The binder covers a surface of a Planctomycetia restriction endonuclease where two neighbouring phenylalanines and several tyrosines lie among charged and polar side chains. It is a 67-residue minibinder that lays two helices across this patch.

Target sequence: MGGMIPSMPQTPFWHLAPTDGRQKKPFQQEIFLLETYVAGLFFAENLQDVEVFLVPGFRLELLREPQNEYDEQAIQIFVSPKGRPKQRIGYVPRAKNEILSRLMDAGKFLYGIIQEKHPHTDGQFDLTIRIFMED

Starting binder sequence: DKEIKEFYKLQYKIGRELKKFAKENGLTEKEYDFYSLKVMDILNPILDELLEKEKERKEKKGGKKNN

Here is the predicted structure of the unmutated complex.
């Protein structure tokens, strides 16, 4: 479905968002779990500063927040540019947390890939991401 | 589409007002997170409903693009 779009030939997505060498390993699977919006973008500080990294194909970090008093299953979403502090841009929506949080708590590695960015006025936007599990 | 876009616009307006409230009242990061999480609990189910309705419209229109 989405991963086979040839719109990446000019700049491979790993050039835009170099992470670890996970895709380079000969027998590694990336399992699609779900697609979602990023919740709470409108609360993020200085979102403009990281917008340049928020392009289709960019890899996002997911980090559990088990001390979250309102949602013990909370999953934070970070942009982690090379050589810079990571910045939280929002959360996985609460409705999506139960399976994902249990996988992460069981030691599975989950990450996000930006699918679409929809611009709004005044430099605001929303994001659609796809969440994967690395086997 | 239009409803979703307007709802995101509303969410950003709410976010700006909460940030302004937090700054004016010297809220700690924990206090700000408390309010922001409460607001997300109210707004996200509404967004979920809007997105579901849009998905159903797109699936019914399959070959017709209007977006």
């Amino acid at each position: 479905m989405g991963g086979m779009i040839p719109s990446m030939p000019q700049t491979p997505f790993w050039h835009l968002a170099p992470t670890d060498g996970r895709q380079k390993k000969p027998f590694q699977q990336e399992i699609f779990l779900l697609e979602t919006y990023v919740a709470g973008l409108f609360f993020a500080e200085n979102l403009q500063d990281v917008e340049v990294f928020l392009v289709p194909g960019f890899r996002l970090e997911l980090l559990r927040e088990p001390q979250n008093e309102y949602d013990e299953q909370a999953i934070q979403i970070f942009v982690s540019p090379k050589g810079r502090p990571k910045q939280r841009i929002g959360y996985v929506p609460r409705a999506k947390n139960e399976i994902l949080s249990r996988l992460m708590d069981a030691g599975k590695f989950l990450y996000g890939i930006i699918q679409e960015k929809h611009p709004h006025t005044d430099g605001q936007f929303d994001l659609t991401i796809r969440i994967f599990m690395e086997d | 589409d239009k409803e979703i876009k307007e709802f995101y616009k509303l969410q950003y307006k709410i976010g700006r007002e909460l940030k302004k409230f937090a700054k004016e009242n010297g809220l700690t990061e924990k206090e700000y997170d408390f309010y922001s999480l409460k607001v997300m609990d109210i707004l996200n189910p509404i967004l979920d409903e809007l997105l579901e309705k849009e998905k159903e419209r797109k699936e019914k229109k399959g070959g017709k693009k209007n977006n």

All structures and effects on binding here come from a computer model's assessment of the interface, not from measurement. Each mutant carries binder substitutions made in the reference, the best design so far, and is compared with it.

What does Y8R do in the first helix?

Prediction: Affinity is expected to decrease. Y8 rests against target H120 and D126, and the mutant cannot be placed reliably. Arginine could in principle pair with the aspartate, but the aromatic ring seems to suit this spot better.

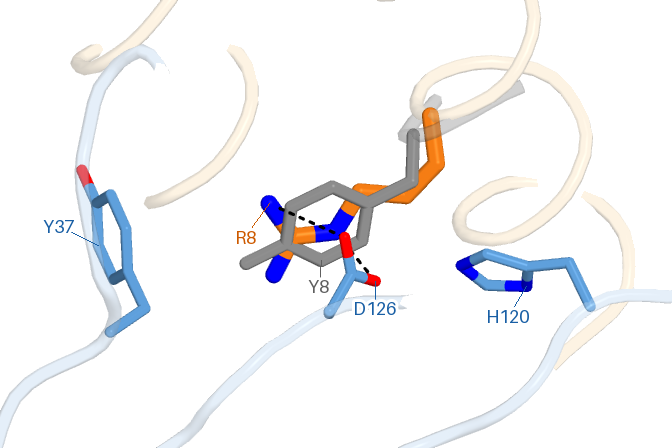
Y8R near target Y37, H120 and D126, with the old side chain gray, the new one orange and target residues blue. Throughout, dashed lines are the polar contacts of just the one model drawn; a bond that most other predictions lack is treated as absent in the text.

How does R16Q, further along that helix, compare?

Prediction: The mutant is a poorer predicted binder. R16 only grazes target Q124, and the mutant's position on the target is uncertain. So faint a contact does not explain the loss.

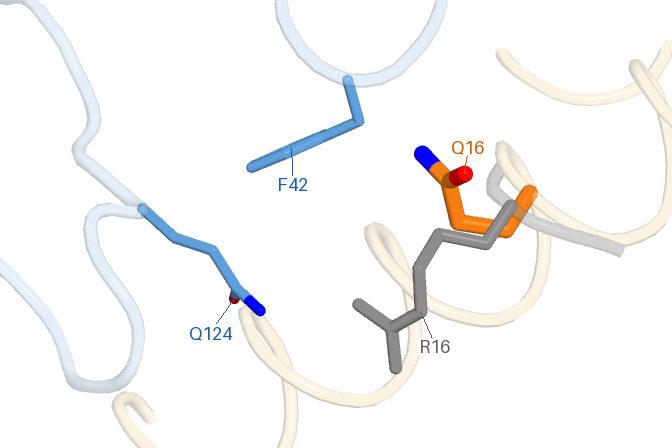
R16Q beside target F42 and Q124.

What follows from Y12A in the first helix?

Prediction: Modelled affinity decreases sharply. Y12 lies against target F42, Q124 and F125 and hydrogen-bonds to the F125 backbone. Alanine has neither the ring nor the hydroxyl, which probably explains why no dependable binding arrangement emerges.

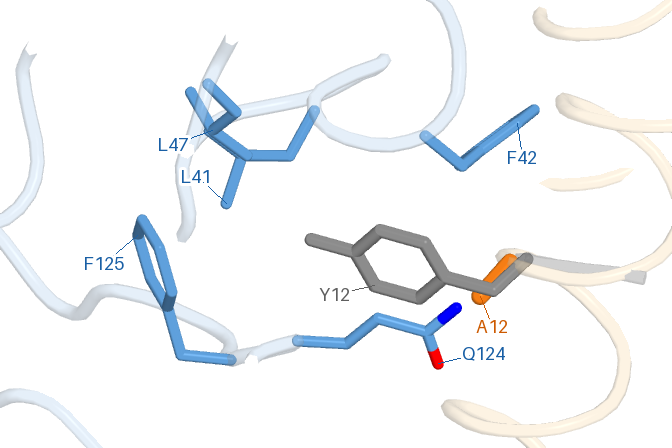
Y12A overlaid on the reference pose, with target F42, Q124 and F125.

How does M40A+N44I fare in the second helix?

Prediction: By the model, it is far less likely to bind. M40 nestles among target A39, G40, F43 and Y91, while N44 meets target Y37. The mutant has no clear placement. Removing methionine may leave a cavity, but the effect of isoleucine cannot be separated out.

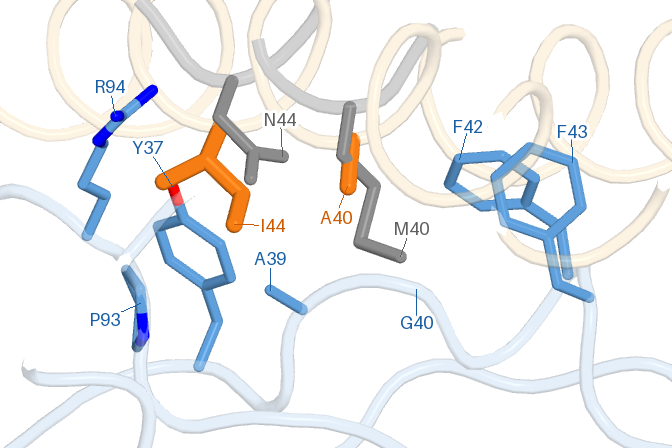
M40A+N44I overlaid on the reference pose, with target Y37, A39, G40 and F43.

What happens with K19R in the first helix?

Prediction: Computed affinity is about unchanged, and K19 stays. The lysine touches target F43 and hydrogen-bonds to the backbone of target F42 and A44. Arginine keeps only the bond to F42, suggesting that either long, positive side chain can serve.

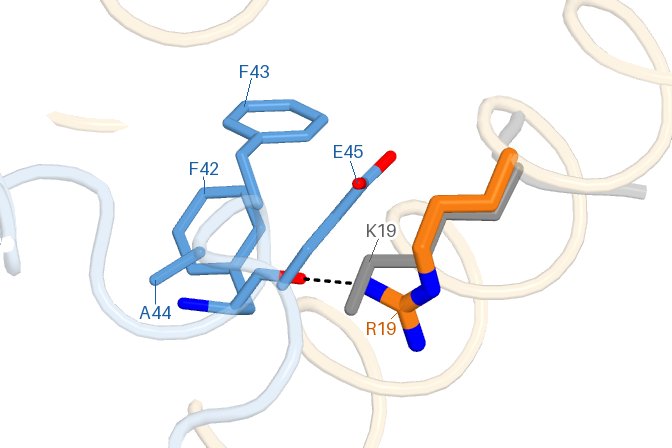
K19R alongside target F42, F43, A44 and E45.

What is the effect of Y32W+L47R in the second helix?

Prediction: This is a much poorer predicted binder. Y32 contacts target F43 and hydrogen-bonds to its backbone, while L47 leans on target Y37. The model cannot settle where the mutant sits. Losing the hydroxyl, adding bulk or replacing leucine with a charge could each contribute.

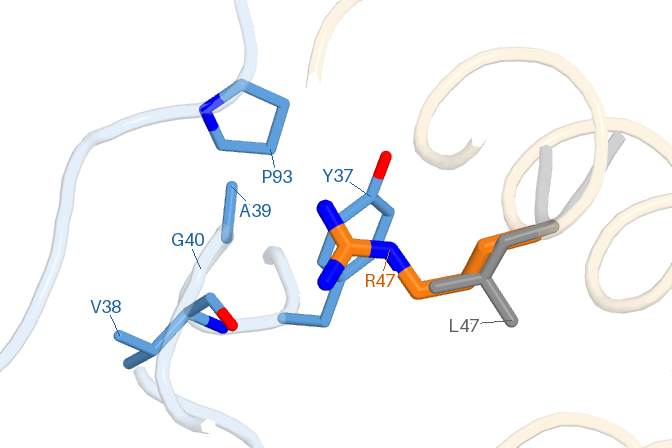
L47R overlaid on the reference pose, near target Y37, V38 and A39.

What about K30V+D48Y, also in the second helix?

Prediction: Binding becomes far less likely in the model. K30 only brushes target E69, whereas D48 hydrogen-bonds to target Y37. The mutant's contacts are uncertain. Losing that bond is a plausible cause, though neither substitution is tested alone.

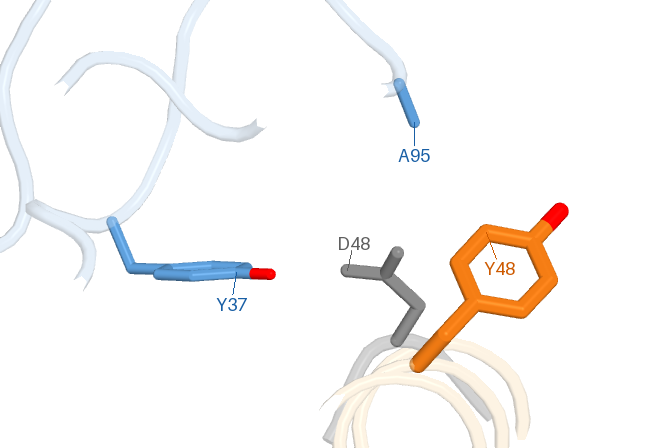
D48Y overlaid on the reference pose, with target Y37 and A95.

Does K30H+F34M in the same helix change anything?

Prediction: Modelled affinity stays roughly level, so the reference stands. Histidine, like lysine, hardly reaches target E69. M34 gives up the contact F34 makes with target Y70, which suggests that this contact is dispensable.

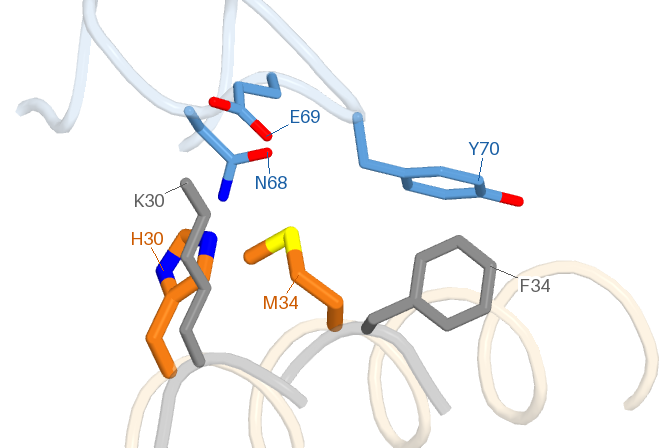
K30H+F34M near target N68, E69 and Y70.

How does L37M+N44D in the second helix compare?

Prediction: It is a better predicted binder and becomes the reference. Position 37 still lies against target Y70 and Y91, and position 44 against target Y37. Flexible methionine may fit the rings better, or aspartate may suit nearby positive charge, but the unchanged partners leave the cause open.

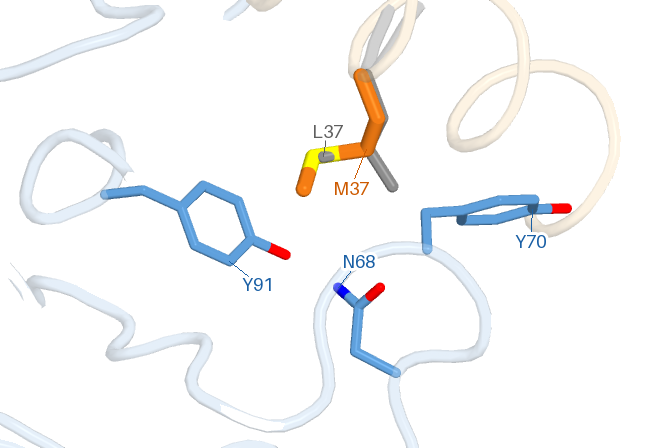
L37M among target N68, Y70 and Y91.

What does Q11L+S36D, with a substitution in each helix, do?

Prediction: Computed affinity decreases steeply. Q11 sits against target F42 and S36 against target F43, and the mutant finds no reliable fit. A charge pressed against phenylalanine is probably costly, although Q11L may share the responsibility.

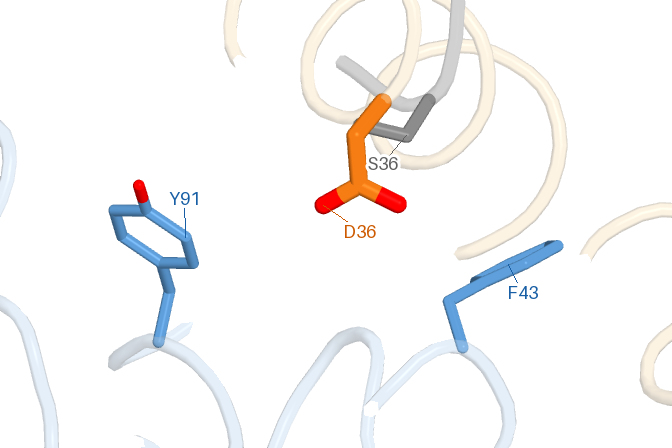
S36D beside target F43 and Y91.

And V39E, in the second helix?

Prediction: The model makes this mutant much less likely to bind. V39 forms a nonpolar contact with target F43, and with glutamate the complex is poorly defined. The likely penalty is burying a carboxylate against the ring, away from water.

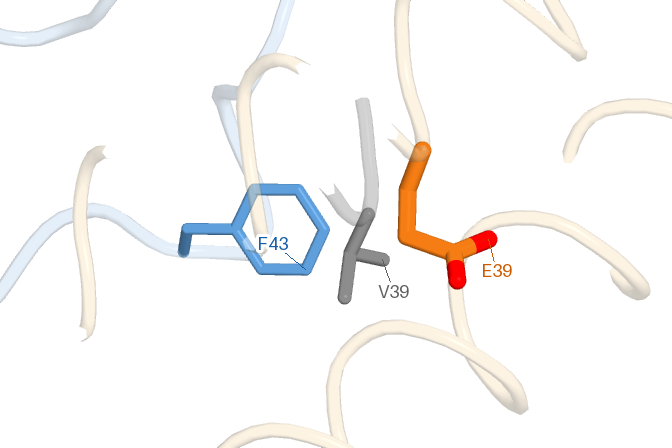
V39E next to target F43.

What results from D44E+L51A in the second helix?

Prediction: Expected affinity decreases greatly. D44 and L51 both touch target Y37, and no trustworthy arrangement appears for the mutant. The longer acid may crowd this site, alanine may leave the ring uncovered, or both.

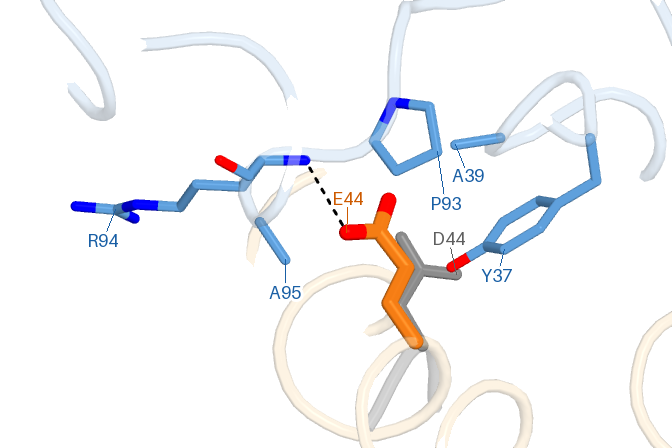
D44E with target Y37, P93 and R94.

How does Y8D+L51V, spanning both helices, fare?

Prediction: It is a far poorer predicted binder. In the reference, Y8 meets target H120 and D126, and L51 meets target Y37; the mutant's placement is unresolved. As with Y8R, losing the ring probably hurts. Repulsion from target D126 or the shorter valine may add to the cost.

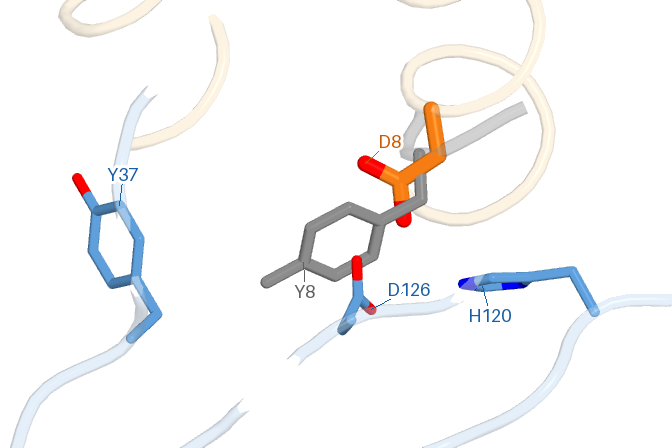
Y8D near target Y37, H120 and D126.

What does the charge reversal E29K do in the second helix?

Prediction: Modelled affinity increases, and this mutant becomes the reference. E29 has no lasting target contact, while K29 lies near target R88, a like charge that would not explain a gain. Binder F34 also picks up a contact with target E69, so the benefit may be indirect.

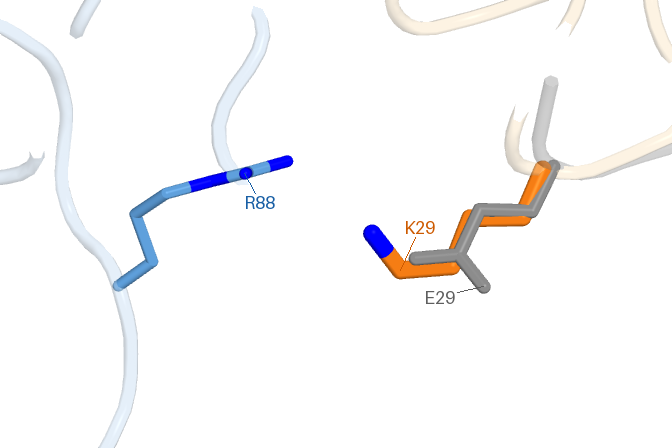
E29K beside target R88.

What happens with K5S+L47R, one substitution in each helix?

Prediction: Computed affinity decreases. S5 loses the contact K5 makes with target H120, while R47 stays against target Y37 and adds a salt bridge to target D126. Elsewhere, binder F34 leaves target E69, and binder K38 and D41 lose, respectively, packing and a hydrogen bond with target Y70. These losses apparently outweigh the new bridge.

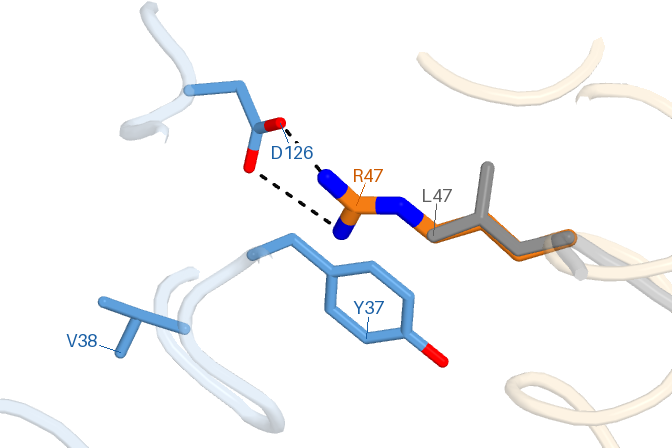
L47R with target Y37, V38 and D126.

How does L18F+K38A, again involving both helices, compare?

Prediction: It is a far better predicted binder and becomes the reference. Position 18 keeps its contact with target F43, and position 38 with target Y70. Phenylalanine may offer ring-to-ring packing, and alanine may let the helix sit closer, but neither can be credited alone.

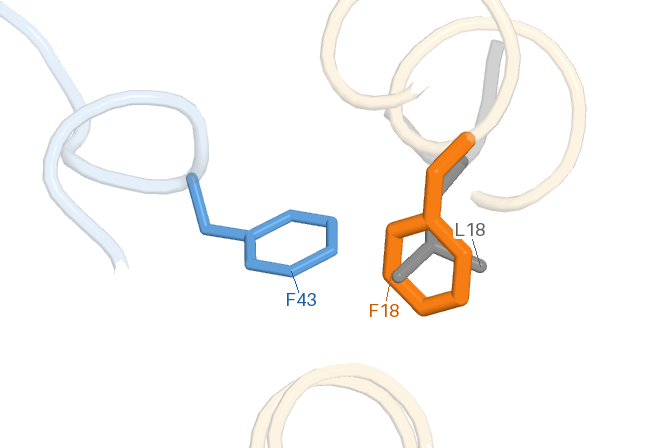
L18F next to target F43.

The best design overall carries L18F+E29K+L37M+K38A+N44D. It is a far better predicted binder than the starting design, with a confidently modelled interface.

Final binder sequence: DKEIKEFYKLQYKIGREFKKFAKENGLTKKEYDFYSMAVMDILDPILDELLEKEKERKEKKGGKKNN

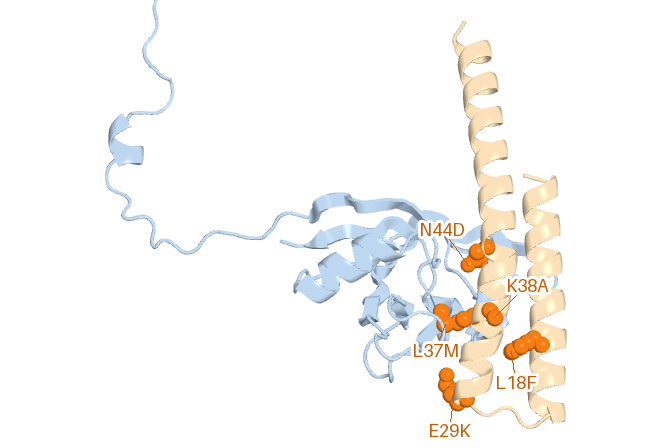
The final complex, with the target pale blue, the binder pale orange and side chains that differ from the start as orange spheres.

The predictions favor a binder that covers target F42 and F43 with largely uncharged side chains: tyrosine at 12, which also bonds to the target backbone, and nonpolar valine at 39. Combined substitutions suggest keeping Q11, F18, Y32, small S36 and M40 around them. Position 8 prefers its aromatic ring against target H120 and D126, position 16 prefers arginine to glutamine, and position 19 accepts lysine or arginine.

At target Y70, the favored design presents flexible M37, small A38 and a hydrogen bond from D41. At target Y37, it offers the short acids D44 and D48 with nonpolar L47 and L51. Binder D33, D41 and D48 form salt bridges with target R88, R94 and K96, respectively, although lysine is favored over glutamate at binder position 29. The predictions argue against placing acids on target F43, stripping large side chains from the core of the interface, or gaining a salt bridge at the expense of existing packing.